The target was the bacterial small ribosomal subunit protein bS16.

Target sequence: MSVSIKLARMGTKNNAFYRIIAGTTRSKVDGKNLEVLGTYNPKLKKLDIDKKKFESWTKKGAILTEGVRKILKNK

Starting nanobody, numbered sequentially along the chain: QLQLVESGGGLVQPGGSLRLSCEASGFTVSVYPMYWYRQAPGKQRELVAFIVGDFTIYYADSVKGRFTISRDNAKNTVYLQMNSLRPEDTAIYYCVTQELRRGRQVFYWGKGTPVTVSS

Predicted starting complex, target first:
């Protein structure tokens, strides 16, 4: 079973805002098998993420999508 | 193409120290999560530690306080400093990373570097 940590884009066209979510890679249905880990506001460069939840999913082998890796690199 | 090469293992007495290195090629260690796993003879592989960019570092309870994971981005290398070694730390140590290729999760493993802690 594959798991991933990915971004869900929120906000408006010019004011992007992201929810950081974890779940199984095959799950496309919202709400099921998803856990919200935090948020990222790119305009403010503000990352708010629950490190314990993030670590728990990473322990399970969760894949970090490219968008997540870029946010964490630029932190 | 993607390659992980571990080194620095060896034989050491209990209470001693070793520094393992994992040199990566084909990707950037500051971008990808980097793991150390170990496997003792007859046992399942065990997560030891991981480092994810500048964001977070994790240690298994069995090594917390004794082992330190770090990286040198200029050398594209990840390290595991192992202090206060115990016979229970005897294992082959593997450097591991992950990649998502065409929607499929792929884990890449190095060849491993053996560590023996024995009196």

All structures and binding changes described here were computed predictions, not experimental observations.

## Mutant 1: G53F

With G53F, the complex was predicted to be about as stable as with the starting design, which remained the reference. In CDR2, Gly53 had made no steady contact, whereas Phe53 lay against target Leu64, Arg69 and Leu72. Binder Val31 and Tyr32 lost target Arg69, however, and binder Phe50 lost target Lys59, possibly cancelling the gain.

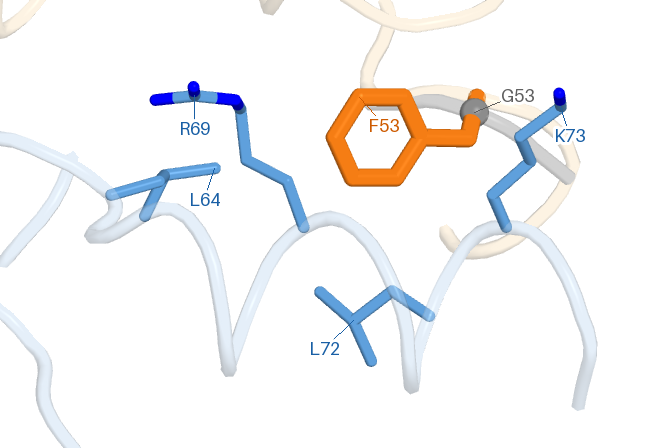
G53F, with the old residue in gray, the new side chain in orange, and target Leu64, Arg69, Leu72 and Lys73 in blue. Only one of the repeated predictions is pictured each time, with dashes for its possible hydrogen bonds; the description keeps to bonds found in a majority of the models.

## Mutant 2: V31D

The complex bearing V31D was computed to be tighter. In CDR1, Val31 had rested against target Arg69 and Lys73. Asp31 kept only the lysine but formed a salt bridge with it, suggesting that a negative charge suited this basic helix. Binder Tyr58 and Leu100 also gained target Glu55 and Thr65, respectively. This mutant became the reference.

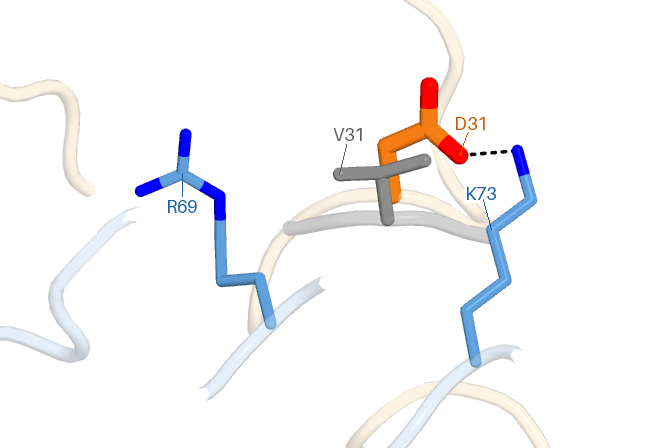
V31D beside target Arg69 and Lys73.

## Mutant 3: V52N/F55N

For V52N/F55N, predicted affinity fell sharply. Binder Val52 had touched target Phe54, while binder Phe55 had nestled among target Ile49, Lys51, Phe54 and Leu72. The mutant could not be positioned reliably, but two polar amides probably matched this largely hydrophobic patch poorly.

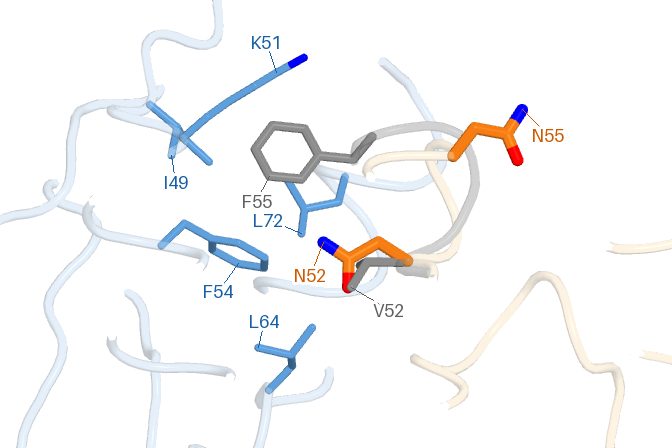
V52N/F55N laid onto the reference pose, with target Ile49, Lys51, Phe54, Leu64 and Leu72.

## Mutant 4: I57V/Y58R

When modelled, I57V/Y58R appeared to impair binding severely, leaving no dependable pose. Binder Ile57 had only grazed target Glu55, but binder Tyr58 had lain against target Glu55 and Lys59, hydrogen-bonding to the latter. Replacing that ring with a positive charge beside a lysine may have been the costlier change.

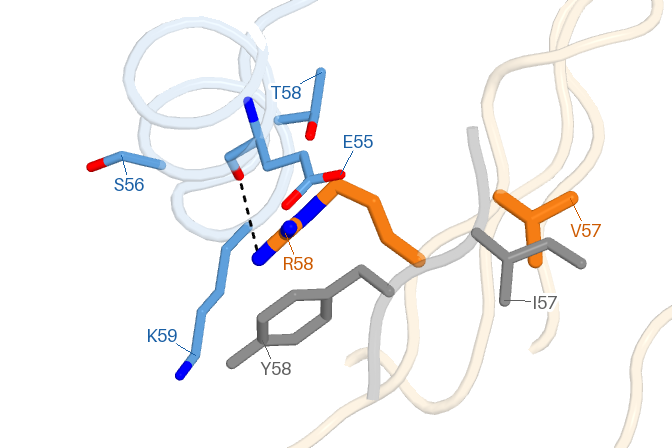
I57V/Y58R near target Glu55, Thr58 and Lys59.

## Mutant 5: F50L/T56N

F50L/T56N gave a binder expected to hold far more loosely than the reference. Binder Phe50 had covered target Glu55, Thr58 and Lys59, and binder Thr56 had touched target Phe54 and hydrogen-bonded to Glu55. The new contacts could not be established, and either change could have spoiled the fit along this helix.

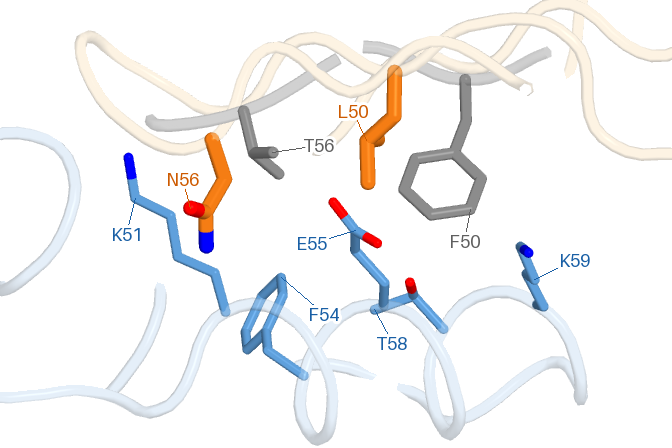
F50L/T56N with target Phe54, Glu55, Thr58 and Lys59.

## Mutant 6: P33S

Carrying P33S, the binder was predicted to bind worse. Its Pro33 had sat against target Leu64, which Ser33 scarcely reached. In CDR3, Gln98 lost its hydrogen bond to the target Leu64 backbone, and Phe107 lost target Gly61 and Ile63. The rigid proline ring may therefore have supported contacts beyond its own.

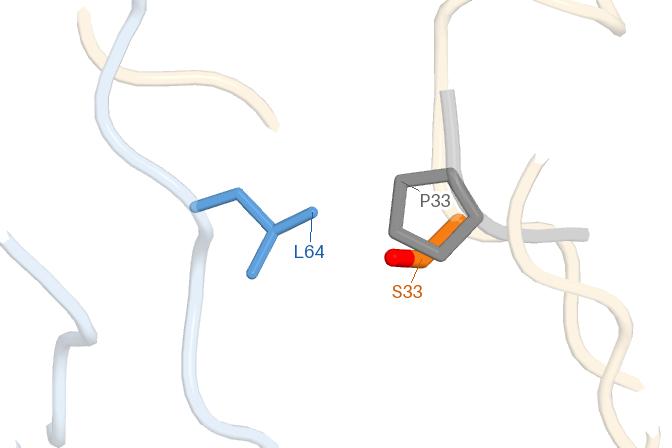
P33S beside target Leu64.

## Mutant 7: Y32Q/P33V

With Y32Q/P33V, the complex was predicted to be less stable. Binder Gln32 gave up the tyrosine's contact with target Arg69, while Val33 kept target Leu64 and added Thr58. Binder Phe55 and Gln98 gained contacts with target Lys75 and Gly61, respectively, but lost backbone hydrogen bonds with target Lys51 and Leu64. The new contacts apparently did not compensate.

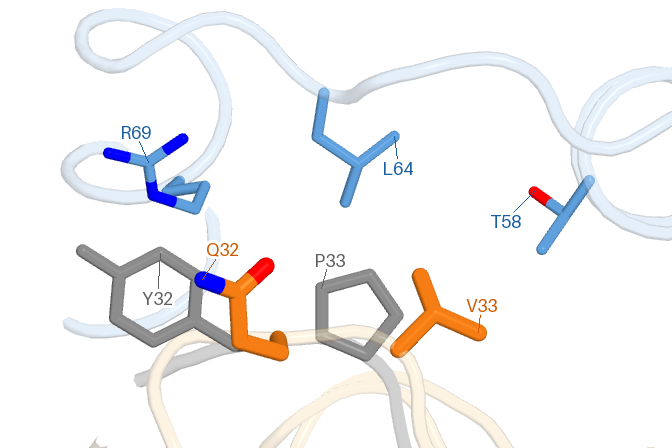
Y32Q/P33V with target Thr58, Leu64 and Arg69.

## Mutant 8: F50L/F107M

The complex bearing F50L/F107M was computed to be much looser, and its geometry was uncertain. The binder lost the Phe50 ring from target Glu55, Thr58 and Lys59, and the Phe107 ring from target Gly61 and Ile63. Both mutants containing F50L fared badly, hinting that position 50 needed a broad aromatic surface, although neither isolated that change.

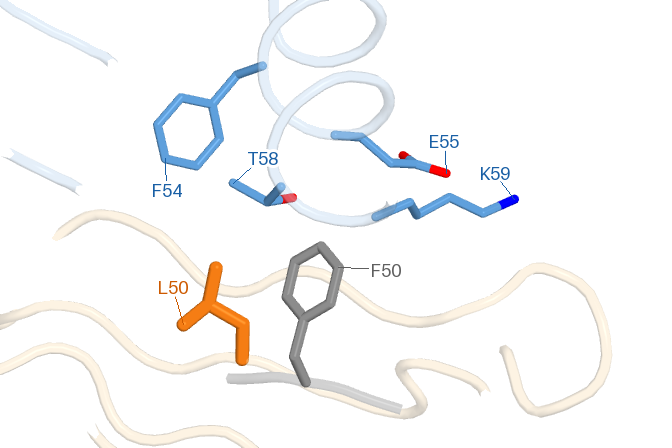
F50L facing target Phe54, Glu55, Thr58 and Lys59.

## Mutant 9: V52I/G53F

For V52I/G53F, predicted affinity improved. Binder Ile52 kept the valine's contact with target Phe54 and also reached Leu64. Binder Phe53 met target Arg69, Leu72 and Lys73, where glycine had made no lasting contact. The added nonpolar bulk seemingly outweighed contacts lost by binder Tyr32, Tyr35 and Phe50. Since G53F had been neutral in the starting design, the gain may have come from Ile52 or from the combination. Both changes joined V31D in the reference.

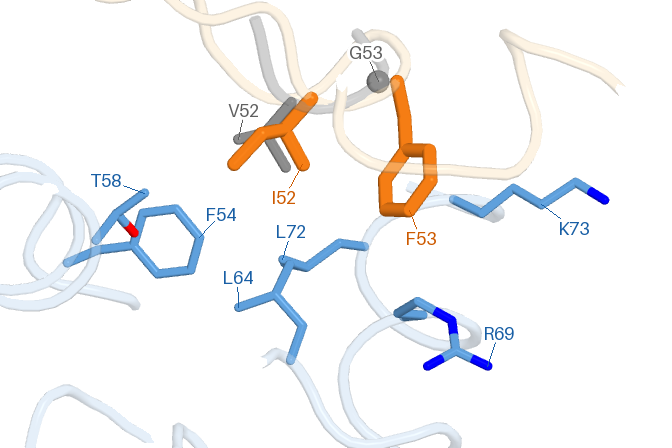
V52I/G53F among target Phe54, Leu64, Arg69, Leu72 and Lys73.

## Mutant 10: I52P/F53Q

In the model, I52P/F53Q appeared to weaken binding greatly, and no trustworthy pose emerged. Proline may have distorted CDR2 where Ile52 had met target Phe54 and Leu64. Glutamine also lacked the aromatic face that binder Phe53 had offered target Arg69, Leu72 and Lys73.

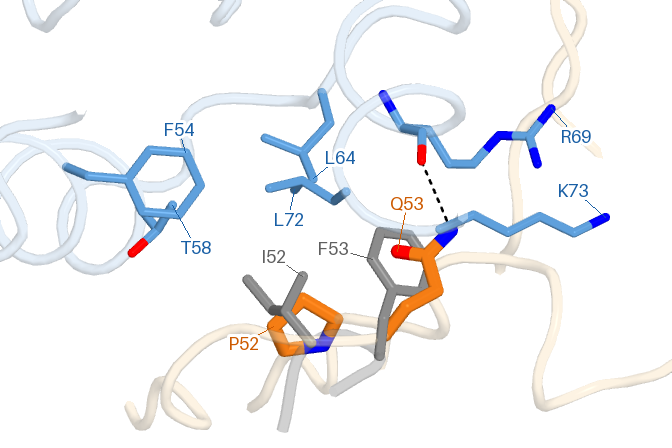
I52P/F53Q with target Phe54, Leu64, Arg69, Leu72 and Lys73.

## Mutant 11: P33L

P33L gave a binder expected to be weaker than the reference. Its Leu33 touched target Leu64 as proline had, but binder Ile52 lost that same partner. Although binder Gln98 gained a hydrogen bond to the target Ala62 backbone, the larger leucine may have disturbed the shared packing.

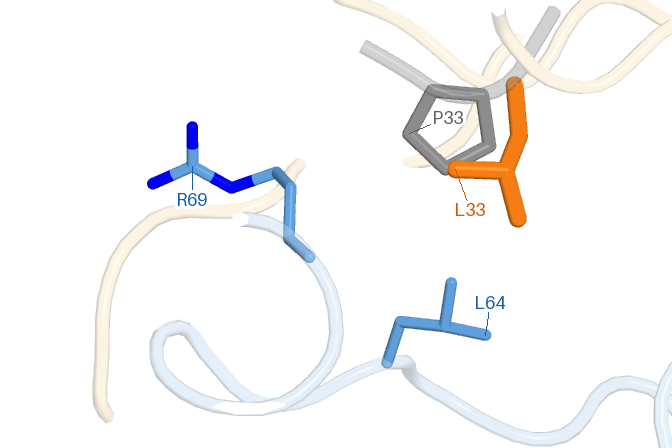
P33L near target Leu64 and Arg69.

## Mutant 12: Q98V/Q105V

Carrying Q98V/Q105V, the binder was predicted to bind far worse and could not be placed with confidence. Both CDR3 glutamines had rested on target Ile63, and Gln98 had also hydrogen-bonded to the target Leu64 backbone. Short, nonpolar valines probably lacked the reach and polar groups suited to this loop.

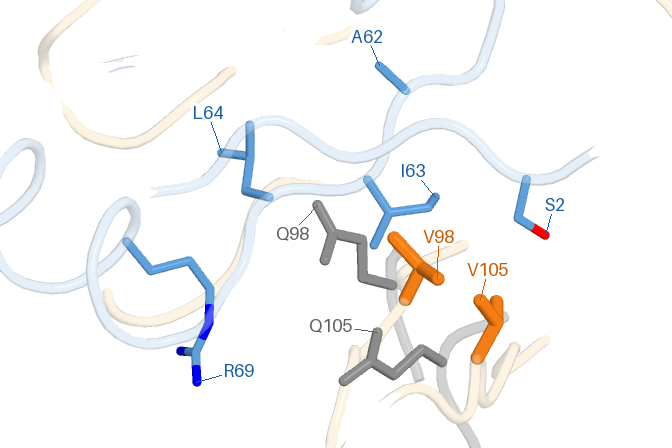
Q98V/Q105V with target Ala62, Ile63 and Leu64.

## Mutant 13: P33A/F107R

With P33A/F107R, the modelled complex was less stable. Binder Ala33 lost the proline's contact with target Leu64, and binder Arg107 only brushed target Gly61, whereas phenylalanine had covered both Gly61 and Ile63. The hydrogen bond from binder Gln98 moved from the backbone of target Leu64 to that of Gly61. Thinner packing on this loop was a plausible cause, despite some gains elsewhere.

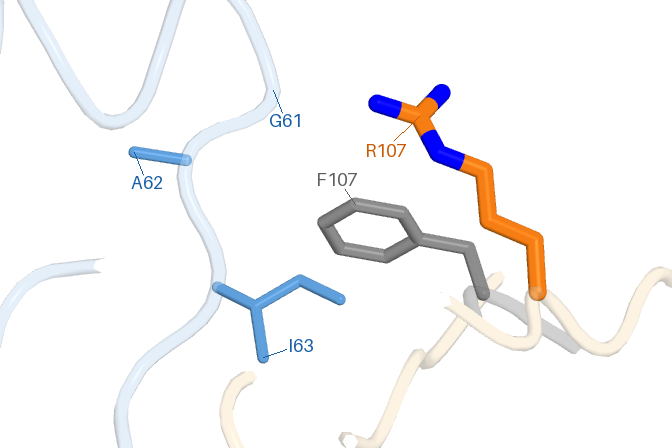
F107R beside target Gly61, Ala62 and Ile63.

## Mutant 14: I57V

The complex bearing I57V was computed to be about as tight as the reference, and the change was not kept. Like isoleucine, binder Val57 merely skimmed target Glu55. This tolerance pointed to Y58R as the main liability in mutant 4, although the reference had since changed.

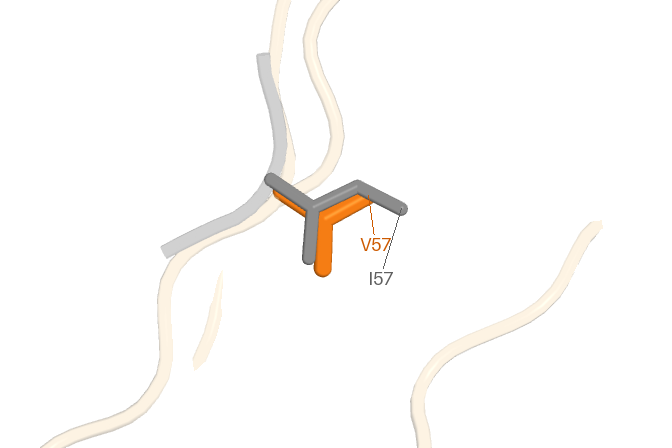
I57V, with no target residue near enough to be drawn.

## Mutant 15: F53E

For F53E, predicted affinity diminished. Binder Phe53 had spanned target Arg69, Leu72 and Lys73, but Glu53 only grazed Leu72 and formed no salt bridge. Binder Ile52 also lost target Leu64. Despite the positive charges nearby, this position seemed to favor a ring lying against the nonpolar parts of those side chains.

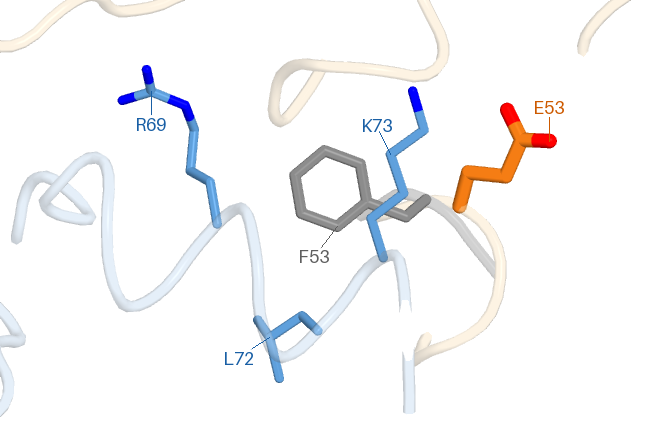
F53E with target Arg69, Leu72 and Lys73.

## Mutant 16: F55N/L100V

As modelled, F55N/L100V appeared to impair binding heavily, with no reliable placement. Binder Phe55 had occupied the patch of target Ile49, Lys51, Phe54 and Leu72, while binder Leu100 had touched target Arg69. The parallel with mutant 3 cast suspicion on F55N, but it was accompanied by another change both times.

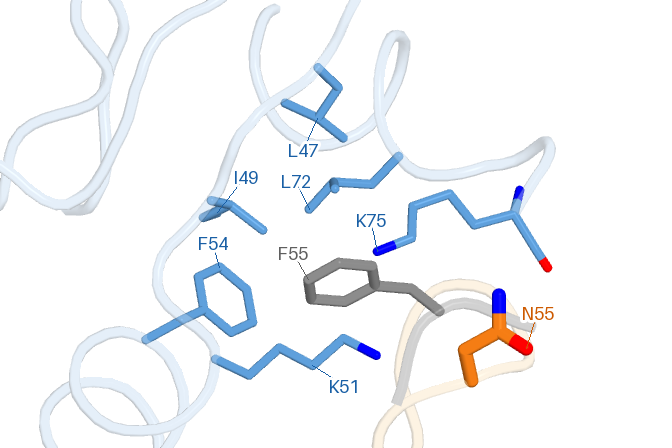
F55N among target Ile49, Lys51, Phe54 and Leu72.

## Mutant 17: S30R/E99R

S30R/E99R gave a binder expected to hold more tightly. Neither original residue had engaged the target steadily. Binder Arg30 now hydrogen-bonded to the target Lys73 backbone, while Arg99 remained without a steady partner. Binder Asp31 traded its salt bridge for a backbone hydrogen bond with target Arg69, binder Tyr32 regained that arginine, and target Leu64 passed from binder Ile52 to Phe53. The long reach of Arg30 may have helped, but an indirect effect of Arg99 could not be excluded. This mutant became the reference.

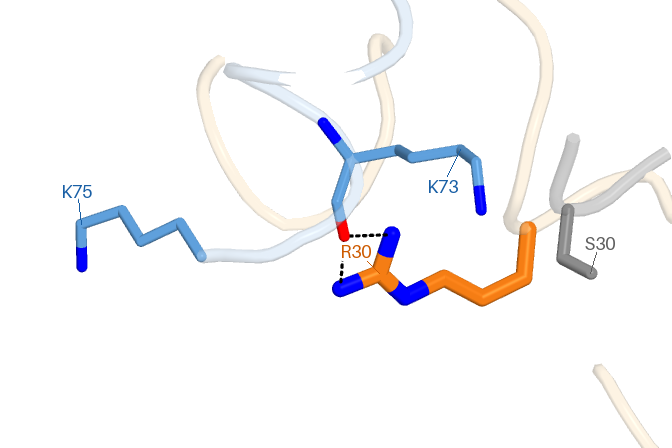
S30R near target Lys73 and Lys75.

## Mutant 18: I52V

Carrying I52V, the binder was predicted to bind much worse. Its Val52 still touched target Phe54, as isoleucine had, and the only loss was a hydrogen bond from binder Gln105 to target Glu66. The result supported isoleucine in this background, but the contacts did not explain the size of the effect.

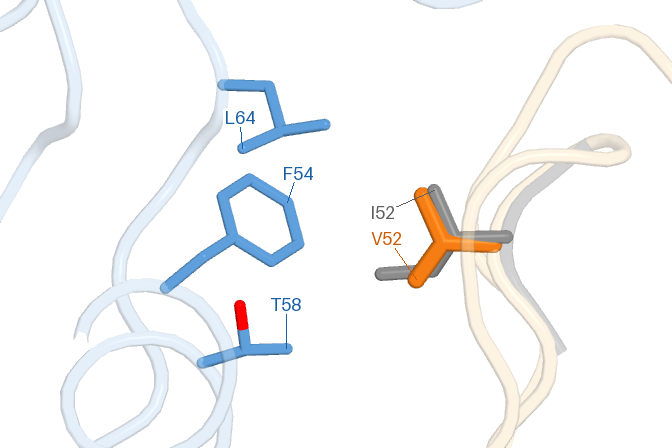
I52V with target Phe54, Thr58 and Leu64.

## Mutant 19: Q98V

With Q98V, the complex was predicted to be less stable. Binder Val98 touched target Gly61 and Ile63 but lost the glutamine's packing and hydrogen bond at target Leu64. Binder Arg30 and Asp31 also lost their hydrogen bonds, although the Asp31 salt bridge returned and binder Tyr35 engaged target Thr58. The glutamine amide probably helped anchor CDR3 to the target backbone.

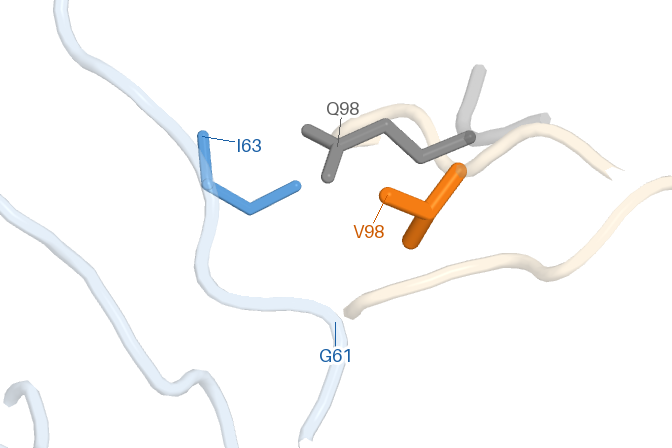
Q98V, with the old binder laid onto the new pose, beside target Gly61 and Ile63.

## Final design and target preferences

The best design was mutant 17, which carried S30R/V31D/V52I/G53F/E99R relative to the start. It was predicted to bind far better than the starting nanobody, with moderate confidence in its modelled interface.

Final sequence: QLQLVESGGGLVQPGGSLRLSCEASGFTVRDYPMYWYRQAPGKQRELVAFIIFDFTIYYADSVKGRFTISRDNAKNTVYLQMNSLRPEDTAIYYCVTQRLRRGRQVFYWGKGTPVTVSS

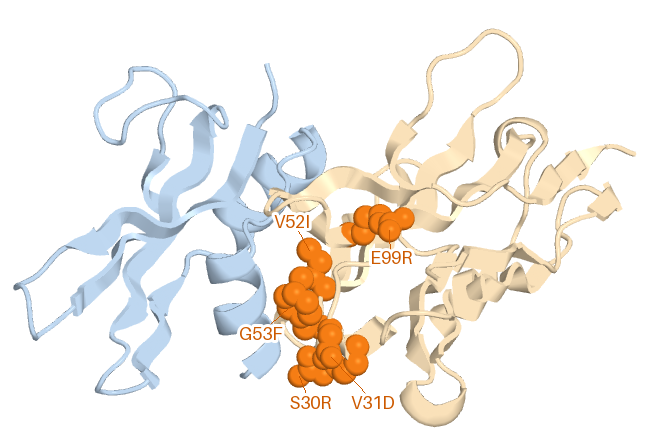
The final complex, with the target in pale blue, the binder in pale orange and side chains differing from the start as orange spheres.

The predictions favored a hydrophobic, aromatic CDR2, with Ile52 against target Phe54, Phe53 across target Leu64, Arg69, Leu72 and Lys73, and Phe55 in the patch around target Ile49 and Phe54. Binder Phe50, Thr56 and Tyr58 supplied two rings and a hydroxyl hydrogen bond along the target helix from Phe54 to Lys59. Support for these three and for Phe55 came only from paired changes.

On the target loop from Gly61 to Leu64, the models preferred a hydrogen-bonding glutamine at binder position 98 and, less certainly, Gln105 and an aromatic Phe107. In CDR1 they favored aspartate at 31 near target Lys73, proline at 33, and arginine at 30 when paired with Arg99 in CDR3.

The predictions disfavored polar replacements for the binder's contacting rings, shortening of Ile52, and every tested mutant that replaced Pro33. Complementary charge was not sufficient by itself, since an acidic side chain improved predicted binding at position 31 but weakened it in place of Phe53.